Biochemist: The target is nucleoid-associated protein DEF33_07275, from Eubacteriales.

Target sequence: MGKFNGFNTGASNMQGLMRQAQRMQQEVARVQEEVGNTDFEASVGGGAVKVVVNGNKEFKSIEISPAAVDPDDVEMLQDLILSAVNEAVRLANETMEKEMSKVTGGLGNLGGFGF

Starting binder sequence: DDEIEIFRELLRILVQIFIYLLYNGYFEQALQVFYLILEVLRIFADSTFGDDGNPEFVRLFERFQEILRRFYENGGSDEAIEEFIEELEEFLDR

Predicted complex (target, then binder):
């Protein structure tokens, strides 16, 4: 048997696997684009601070309630801002990871590589 | 040869997906694709060399694992990505 005879039989399977891999690559790009352009909002302190970030980690807005601004307690405002920023980023990261896992979690479908 | 080219393209696509996932910190997802890459390399070696103990297949796996380990330890720099792709392409051209 020549070096490539078994590969000829596997070539049809490789074409199917290549189409599945190309589809996964397209889905990865789609998820990155769609979630990257999705806005994620976090609100802390009962609405005292609200932050919006997209999946690409571009911050779009911050809203601070005037009631949250106490010149004698700047530390409280700093803590509220940090909490809102960290929560917004966490939501963005969590969503991206979940959606990306759906794309790569099809490993069982690609398990046909086992032939 | 067309069959080798199909294999090379399949591996290139999977490696690109793997590097993208790894670079962006999607480690669980990258691991899933990594196992797929190993399976494709196994299929290629079985088709080309016809035995599980083939020294070329063992060298392929060792080189691939070493490159991935260095890439992972080095944080996925653009330089490490380029080096990884170049080494893999040179392997496929043999």
């Amino acid at each position: 048997m020549g070096k490539f005879n078994g590969f000829n039989t596997g070539a049809s399977n490789m074409q199917g696997l290549m189409r599945q891999a190309q589809r996964m690559q397209q889905e990865v790009a789609r998820v990155q684009e769609e979630v990257g352009n999705t806005d994620f909002e976090a609100s802390v302190g009962g609405g005292a601070v609200k932050v919006v970030v997209n999946g690409n980690k571009e911050f779009k807005s911050i809203e601070i309630s005037p009631a949250a601004v106490d010149p004698d307690d700047v530390e409280m405002l700093q803590d509220l801002i940090l909490s809102a920023v960290n929560e917004a980023v966490r939501l963005a990261n969590e969503t991206m990871e979940k959606e990306m896992s759906k794309v790569t979690g099809g490993l069982g479908n690609l398990g046909g590589f086992g032939f | 040869d067309d069959e080798i080219e199909i294999f090379r393209e399949l591996l290139r696509i999977l490696v690109q997906i793997f590097i993208y996932l790894l670079y962006n910190g999607y480690f669980e997802q990258a691991l899933q694709v990594f196992y797929l890459i190993l399976e494709v390399l196994r299929i290629f070696a079985d088709s080309t060399f016809g035995d599980d103990g083939n020294p070329e297949f063992v060298r392929l796996f060792e080189r691939f694992q070493e490159i991935l380990r260095r890439f992972y330890e080095n944080g996925g720099s653009d330089e490490a990505i380029e080096e990884f792709i170049e080494e893999l392409e040179e392997f496929l051209d043999r």

Structural biologist: Every structure and binding outcome here is computed rather than measured.

Biochemist: The first trial makes F7->H/E39->D in the binder. Is this variant worse at binding than the starting sequence?

Structural biologist: Yes, it is predicted to be worse. In the binder's first helix, F7 lies against the target's own F7, whereas the more polar histidine meets target M14, and binder E3 and S47 lose target F7 too. In the second helix, the shorter D39 gives up E39's contact with target F113. Losing these aromatic partners may explain the drop, but either mutation could be responsible.

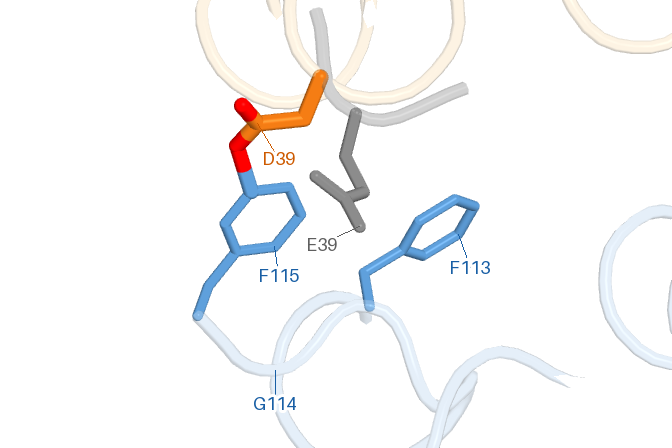
E39->D beside target F113, G114 and F115, with the old side chain gray, the new one orange and target residues blue. In every panel, a dashed line is a polar contact in that particular model; the description keeps to bonds found in a majority of the models.

Biochemist: Should E39->N be avoided?

Structural biologist: Not necessarily; it looks neutral in the prediction. Asparagine still touches target F113, and binder I6 picks up target M18. That contact apparently needs no negative charge. The starting design remains the parent sequence.

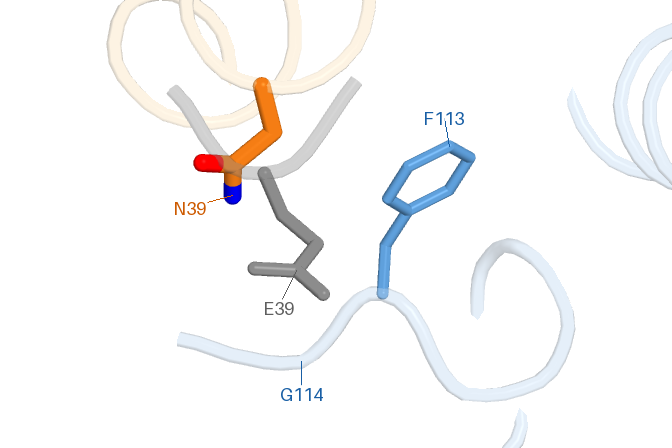
E39->N with target F113 and G114.

Biochemist: Could Q32->N in the binder weaken the interaction?

Structural biologist: Unlikely; predicted binding stays similar, and the parent sequence stands. Binder Q32, in the second helix, hydrogen-bonds to target T104, while the shorter asparagine only grazes T104, G105 and L107. Binder L36 and E39 also lose target F113. The contacts don't explain why this costs so little.

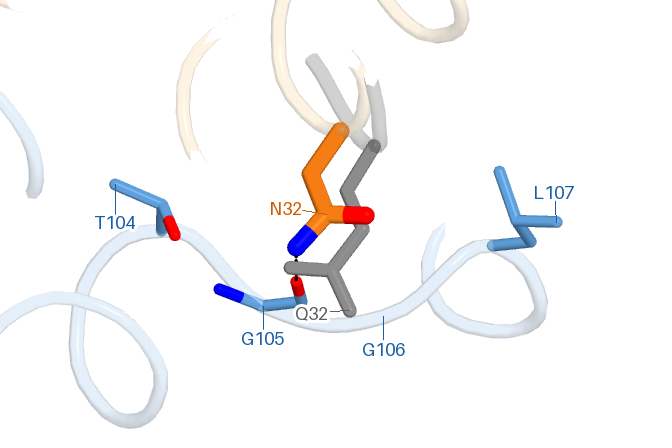
Binder Q32->N with target T104, G105 and L107.

Biochemist: Does D1->M/Q29->H gain affinity?

Structural biologist: No, it sharply reduces predicted affinity, and the binder can no longer be placed reliably. Binder D1, at the chain's tip, has no steady target contact. Q29, early in the second helix, rests against target M100, S101 and T104 and hydrogen-bonds to S101. A rigid ring may fit poorly that close to the target helix, though the mutations aren't tested separately.

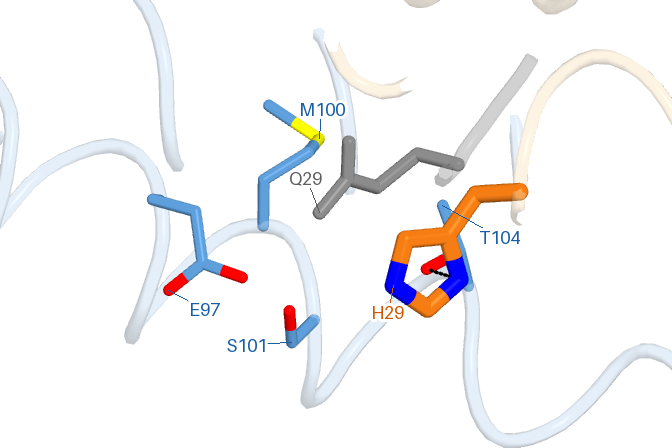
Q29->H with target E97, M100, S101 and T104.

Biochemist: Is Q32->E/F44->M likely to hurt the interaction?

Structural biologist: Yes, the prediction is that it hurts. Binder E32 keeps the hydrogen bond to target T104, and position 44, also in the second helix, has no steady target contact before or after. The losses lie elsewhere: binder E3, I6 and L36 let go of target F7, Q15 and F113, respectively. The added charge or the missing ring might shift the helices, but the local contacts don't say which.

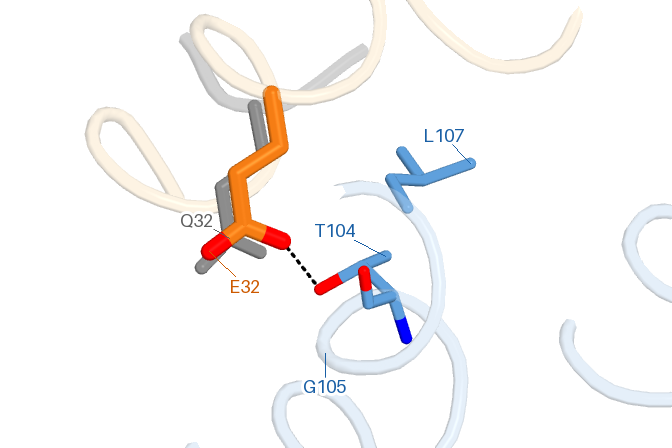
Binder Q32->E with target T104, G105 and L107.

Biochemist: Is the L21->V/Q29->D variant a poorer binder than the parent sequence?

Structural biologist: Yes, far poorer by prediction, with no dependable bound arrangement. Binder L21, in the first helix, and Q29 both touch target M100. Valine has less reach than leucine and suits helices less, while aspartate would bring a negative charge near target E97. Either could undermine this patch.

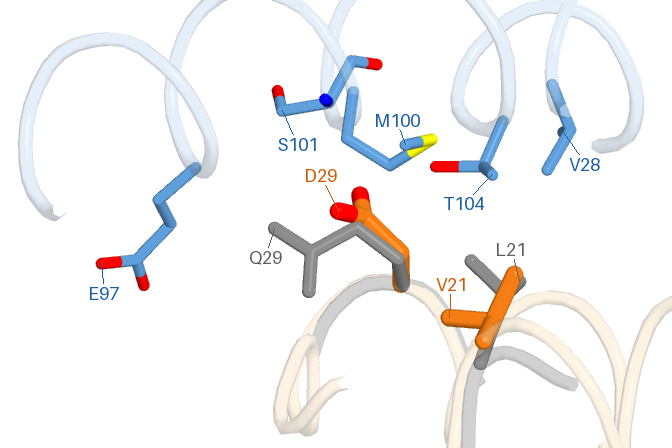
L21->V/Q29->D with target V28, E97, M100, S101 and T104.

Biochemist: Should Y26->L be avoided?

Structural biologist: No, it boosts predicted binding and becomes the parent sequence. In the loop between the binder's first two helices, Y26 touches target M96 and M100. Leucine keeps both and adds E97, although binder E3 and S47 lose target F7, and E39 loses target F113. I infer that leucine's compact, nonpolar shape settles better among the methionines than tyrosine's ring.

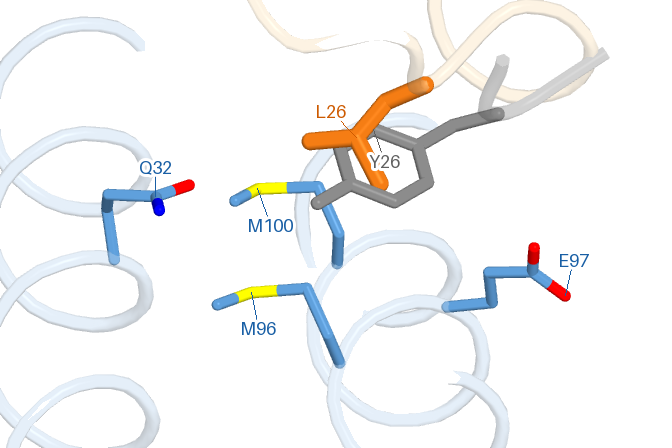
Y26->L with target Q32, M96, E97 and M100.

Biochemist: Could L10->V/E28->Q weaken the interaction?

Structural biologist: Unlikely; it is predicted to strengthen it, so both mutations are carried forward. Binder V10, in the first helix, touches target L17 and M18 just as leucine does. Position 28, in the second helix, has no steady target contact either way, and binder I13 loses target Q22. The contacts leave the gain unexplained, though removing a negative charge near target E97 might help.

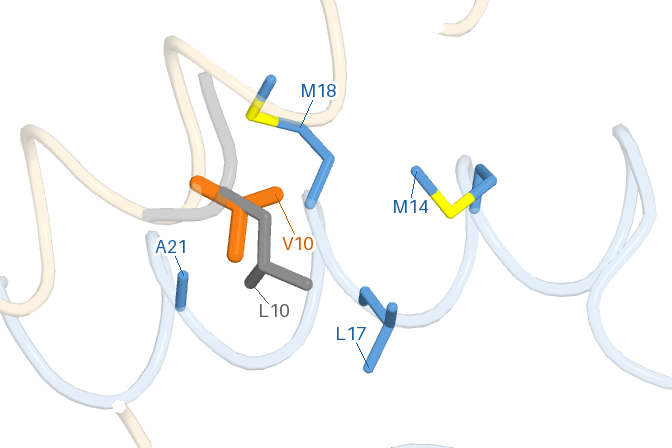
L10->V with target M14, L17, M18 and A21.

Biochemist: Is I13->S/L26->I an affinity-raising pair?

Structural biologist: No, computed affinity falls steeply, and the binder's position becomes uncertain. Binder I13, midway along the first helix, covers target A21 and Q25, and a small, polar serine would offer little of that surface. Isoleucine branches closer to the backbone than leucine, so it may not reproduce L26's fit against target M96, E97 and M100. Their separate effects are unknown.

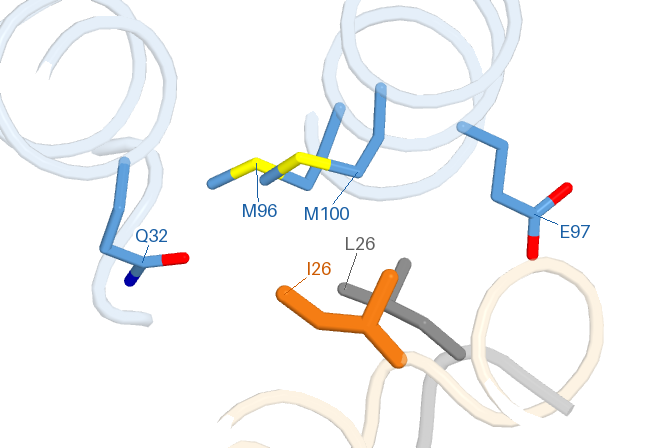
L26->I with target Q32, M96, E97 and M100.

Biochemist: Is I43->L likely to hurt?

Structural biologist: No, the modelled interaction stays about the same, and the parent sequence is kept. Late in the binder's second helix, isoleucine touches target F115, whereas leucine touches target F7. Trading one aromatic partner for another seems to be an even exchange.

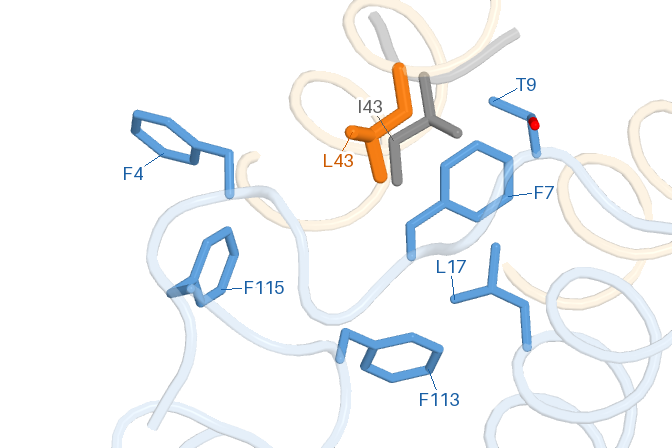
I43->L with target F4, F7, L17, F113 and F115.

Biochemist: Is I13->T/I17->H worse at binding than the parent sequence?

Structural biologist: Yes, it is predicted to be much worse, and no convincing complex emerges. These binder isoleucines sit a helical turn apart, I13 against target A21 and Q25, and I17 against target M24 and Q25. Both replacements are more polar, which probably spoils a continuous hydrophobic face. That fits the trial containing I13->S, though neither isolates position 13.

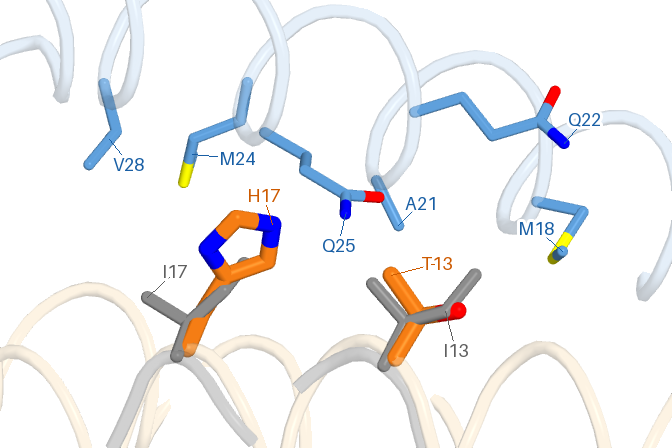
I13->T/I17->H with target M18, A21, M24, Q25 and V28.

Biochemist: Should we steer clear of E39->D/I43->F?

Structural biologist: Not necessarily; the pair is predicted to be neutral and isn't carried forward. Binder E39 now touches target L110 and F115, and aspartate keeps only L110. Phenylalanine at 43 retains target F115 and adds target F7, while binder F44 gains target M14. Gains and losses may cancel, and position 43 seems to accept various hydrophobic shapes.

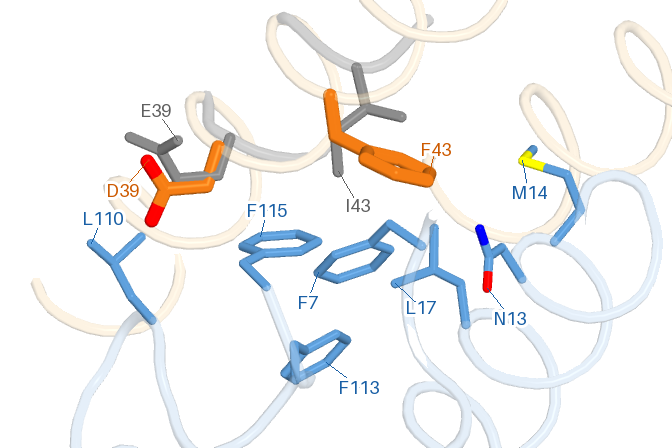
E39->D/I43->F with target F7, M14, L110, F113 and F115.

Biochemist: Could Q29->A/V40->L weaken the interaction?

Structural biologist: Unlikely; it should strengthen predicted binding, and this becomes the parent sequence. Binder A29 keeps target M100 and T104 but gives up glutamine's hydrogen bonds to S101 and the E97 backbone. Instead, the backbone of binder F27, Q28 and A29 hydrogen-bonds to target E97. An acidic side chain suits the free backbone NH groups at the start of a helix, and alanine may make room for it, as histidine or aspartate might not.

Further along that helix, binder V40 only brushes target F113, while the longer leucine reaches F115. Binder L14 also gains target A21, and L36 loses target M24. Either mutation, or both, could supply the improvement.

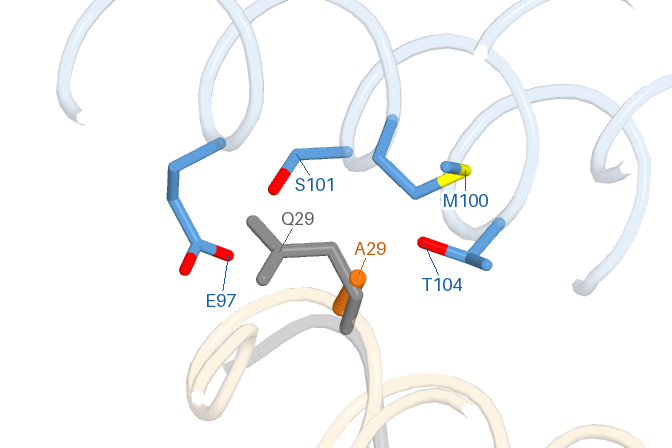
Q29->A with target E97, M100, S101 and T104.

Biochemist: Does I6->L/E82->D improve affinity?

Structural biologist: No, it lowers predicted affinity. Binder I6, early in the first helix, spans target M14 and M18, but leucine holds only M14. Position 82, in the fourth helix, has no steady target contact as either residue. Although binder Q32 gains target S101, losing M18 is a plausible cause. Aspartate's weaker helix preference could also matter.

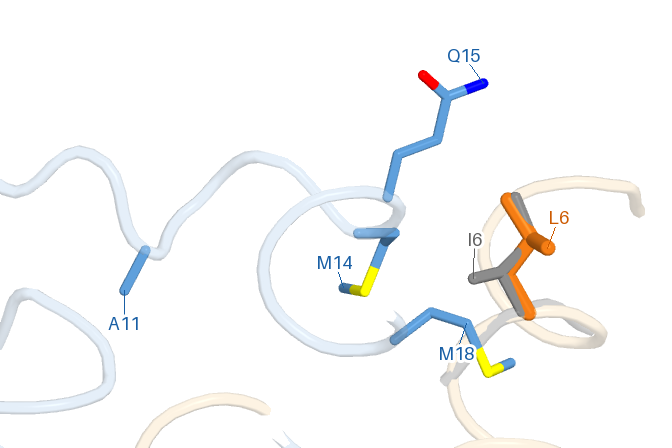
I6->L with target A11, M14, Q15 and M18.

Biochemist: Is Q32->N/L36->M likely to harm the interaction?

Structural biologist: Yes, the prediction says it does. Binder N32 keeps the hydrogen bond to target T104 and swaps one to the G105 backbone for one to the S101 backbone. A turn along, binder L36 lies against target G108 and F113, whereas methionine turns to target M24. Binder L14, A29 and L40 also lose side-chain contacts with target A21, T104 and F115, respectively. Q32->N alone is neutral in an earlier parent sequence, so I suspect L36->M, without proof.

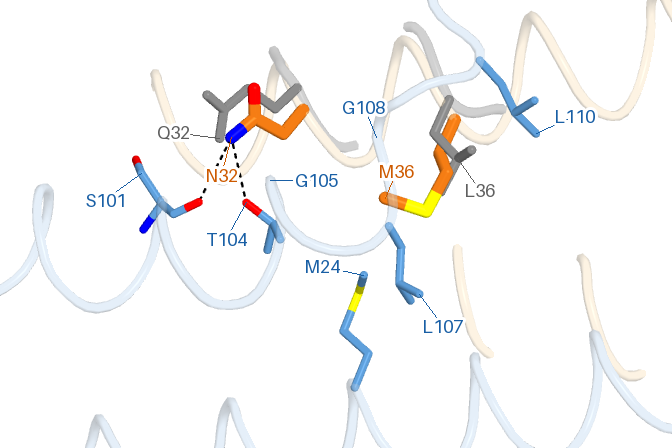
Binder Q32->N/L36->M with target M24, S101, T104, G105 and G108.

Biochemist: Does E39->N/P55->R bind less well than the parent sequence?

Structural biologist: Yes, its computed binding is weaker. Binder position 39 moves from target L110 to F115, and position 55, in the third helix, has no steady target contact before or after. Binder L14, L36 and L40 lose target A21, G108 and F115, respectively, while Q16 gains a hydrogen bond to target Q25 and L36 gains F115. E39->N is neutral in the starting design, so the changed surroundings or an indirect effect of replacing proline may be responsible.

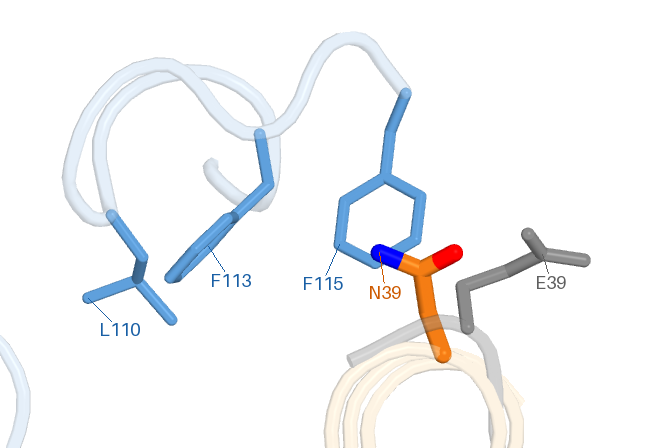
E39->N with target L110, F113 and F115.

Biochemist: Which design comes out best overall?

Structural biologist: The one carrying L10->V/Y26->L/E28->Q/Q29->A/V40->L. It is predicted to bind far better than the start, with a confidently modelled interface.

Final sequence: DDEIEIFREVLRILVQIFIYLLYNGLFQAALQVFYLILELLRIFADSTFGDDGNPEFVRLFERFQEILRRFYENGGSDEAIEEFIEELEEFLDR

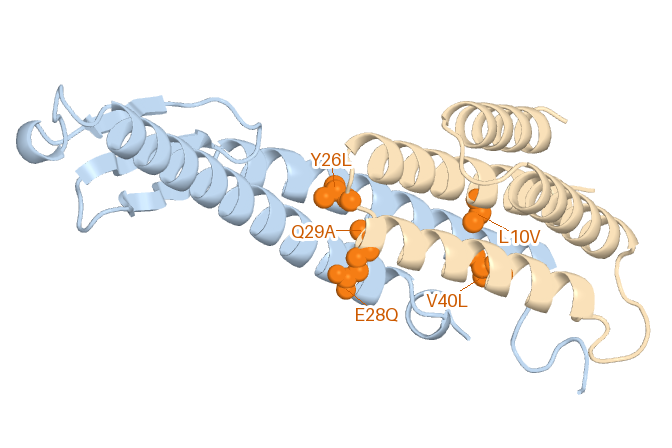
The final complex, with the target pale blue, the binder pale orange and side chains that differ from the start as orange spheres.

Biochemist: So what does this target want from a binder?

Structural biologist: The predictions favor a hydrophobic first-helix face, with binder I6, F7, V10, I13, L14 and I17 along the target helix from M14 to Q25, and Y20 hydrogen-bonding to target Q32. Around target M96 and M100, they favor leucines at binder 21 and 26; Y26->L is the only gain traced to a single mutation. The best design has uncharged Q28 and small A29, where the binder backbone meets target E97, and an amide at 32 that hydrogen-bonds to target T104. Binder L36, L40, I43 and F44 supply hydrophobic surface for the target's tail, including L110, F113 and F115, with some freedom at 43.

They argue against polar replacements at binder 7, 13 and 17, and histidine or aspartate at 29. Leucine at 6, valine at 21, isoleucine at 26, glutamate at 32 and methionine at 36 also deserve caution. All these warnings come from paired mutations, so they apply most firmly to the combinations tried.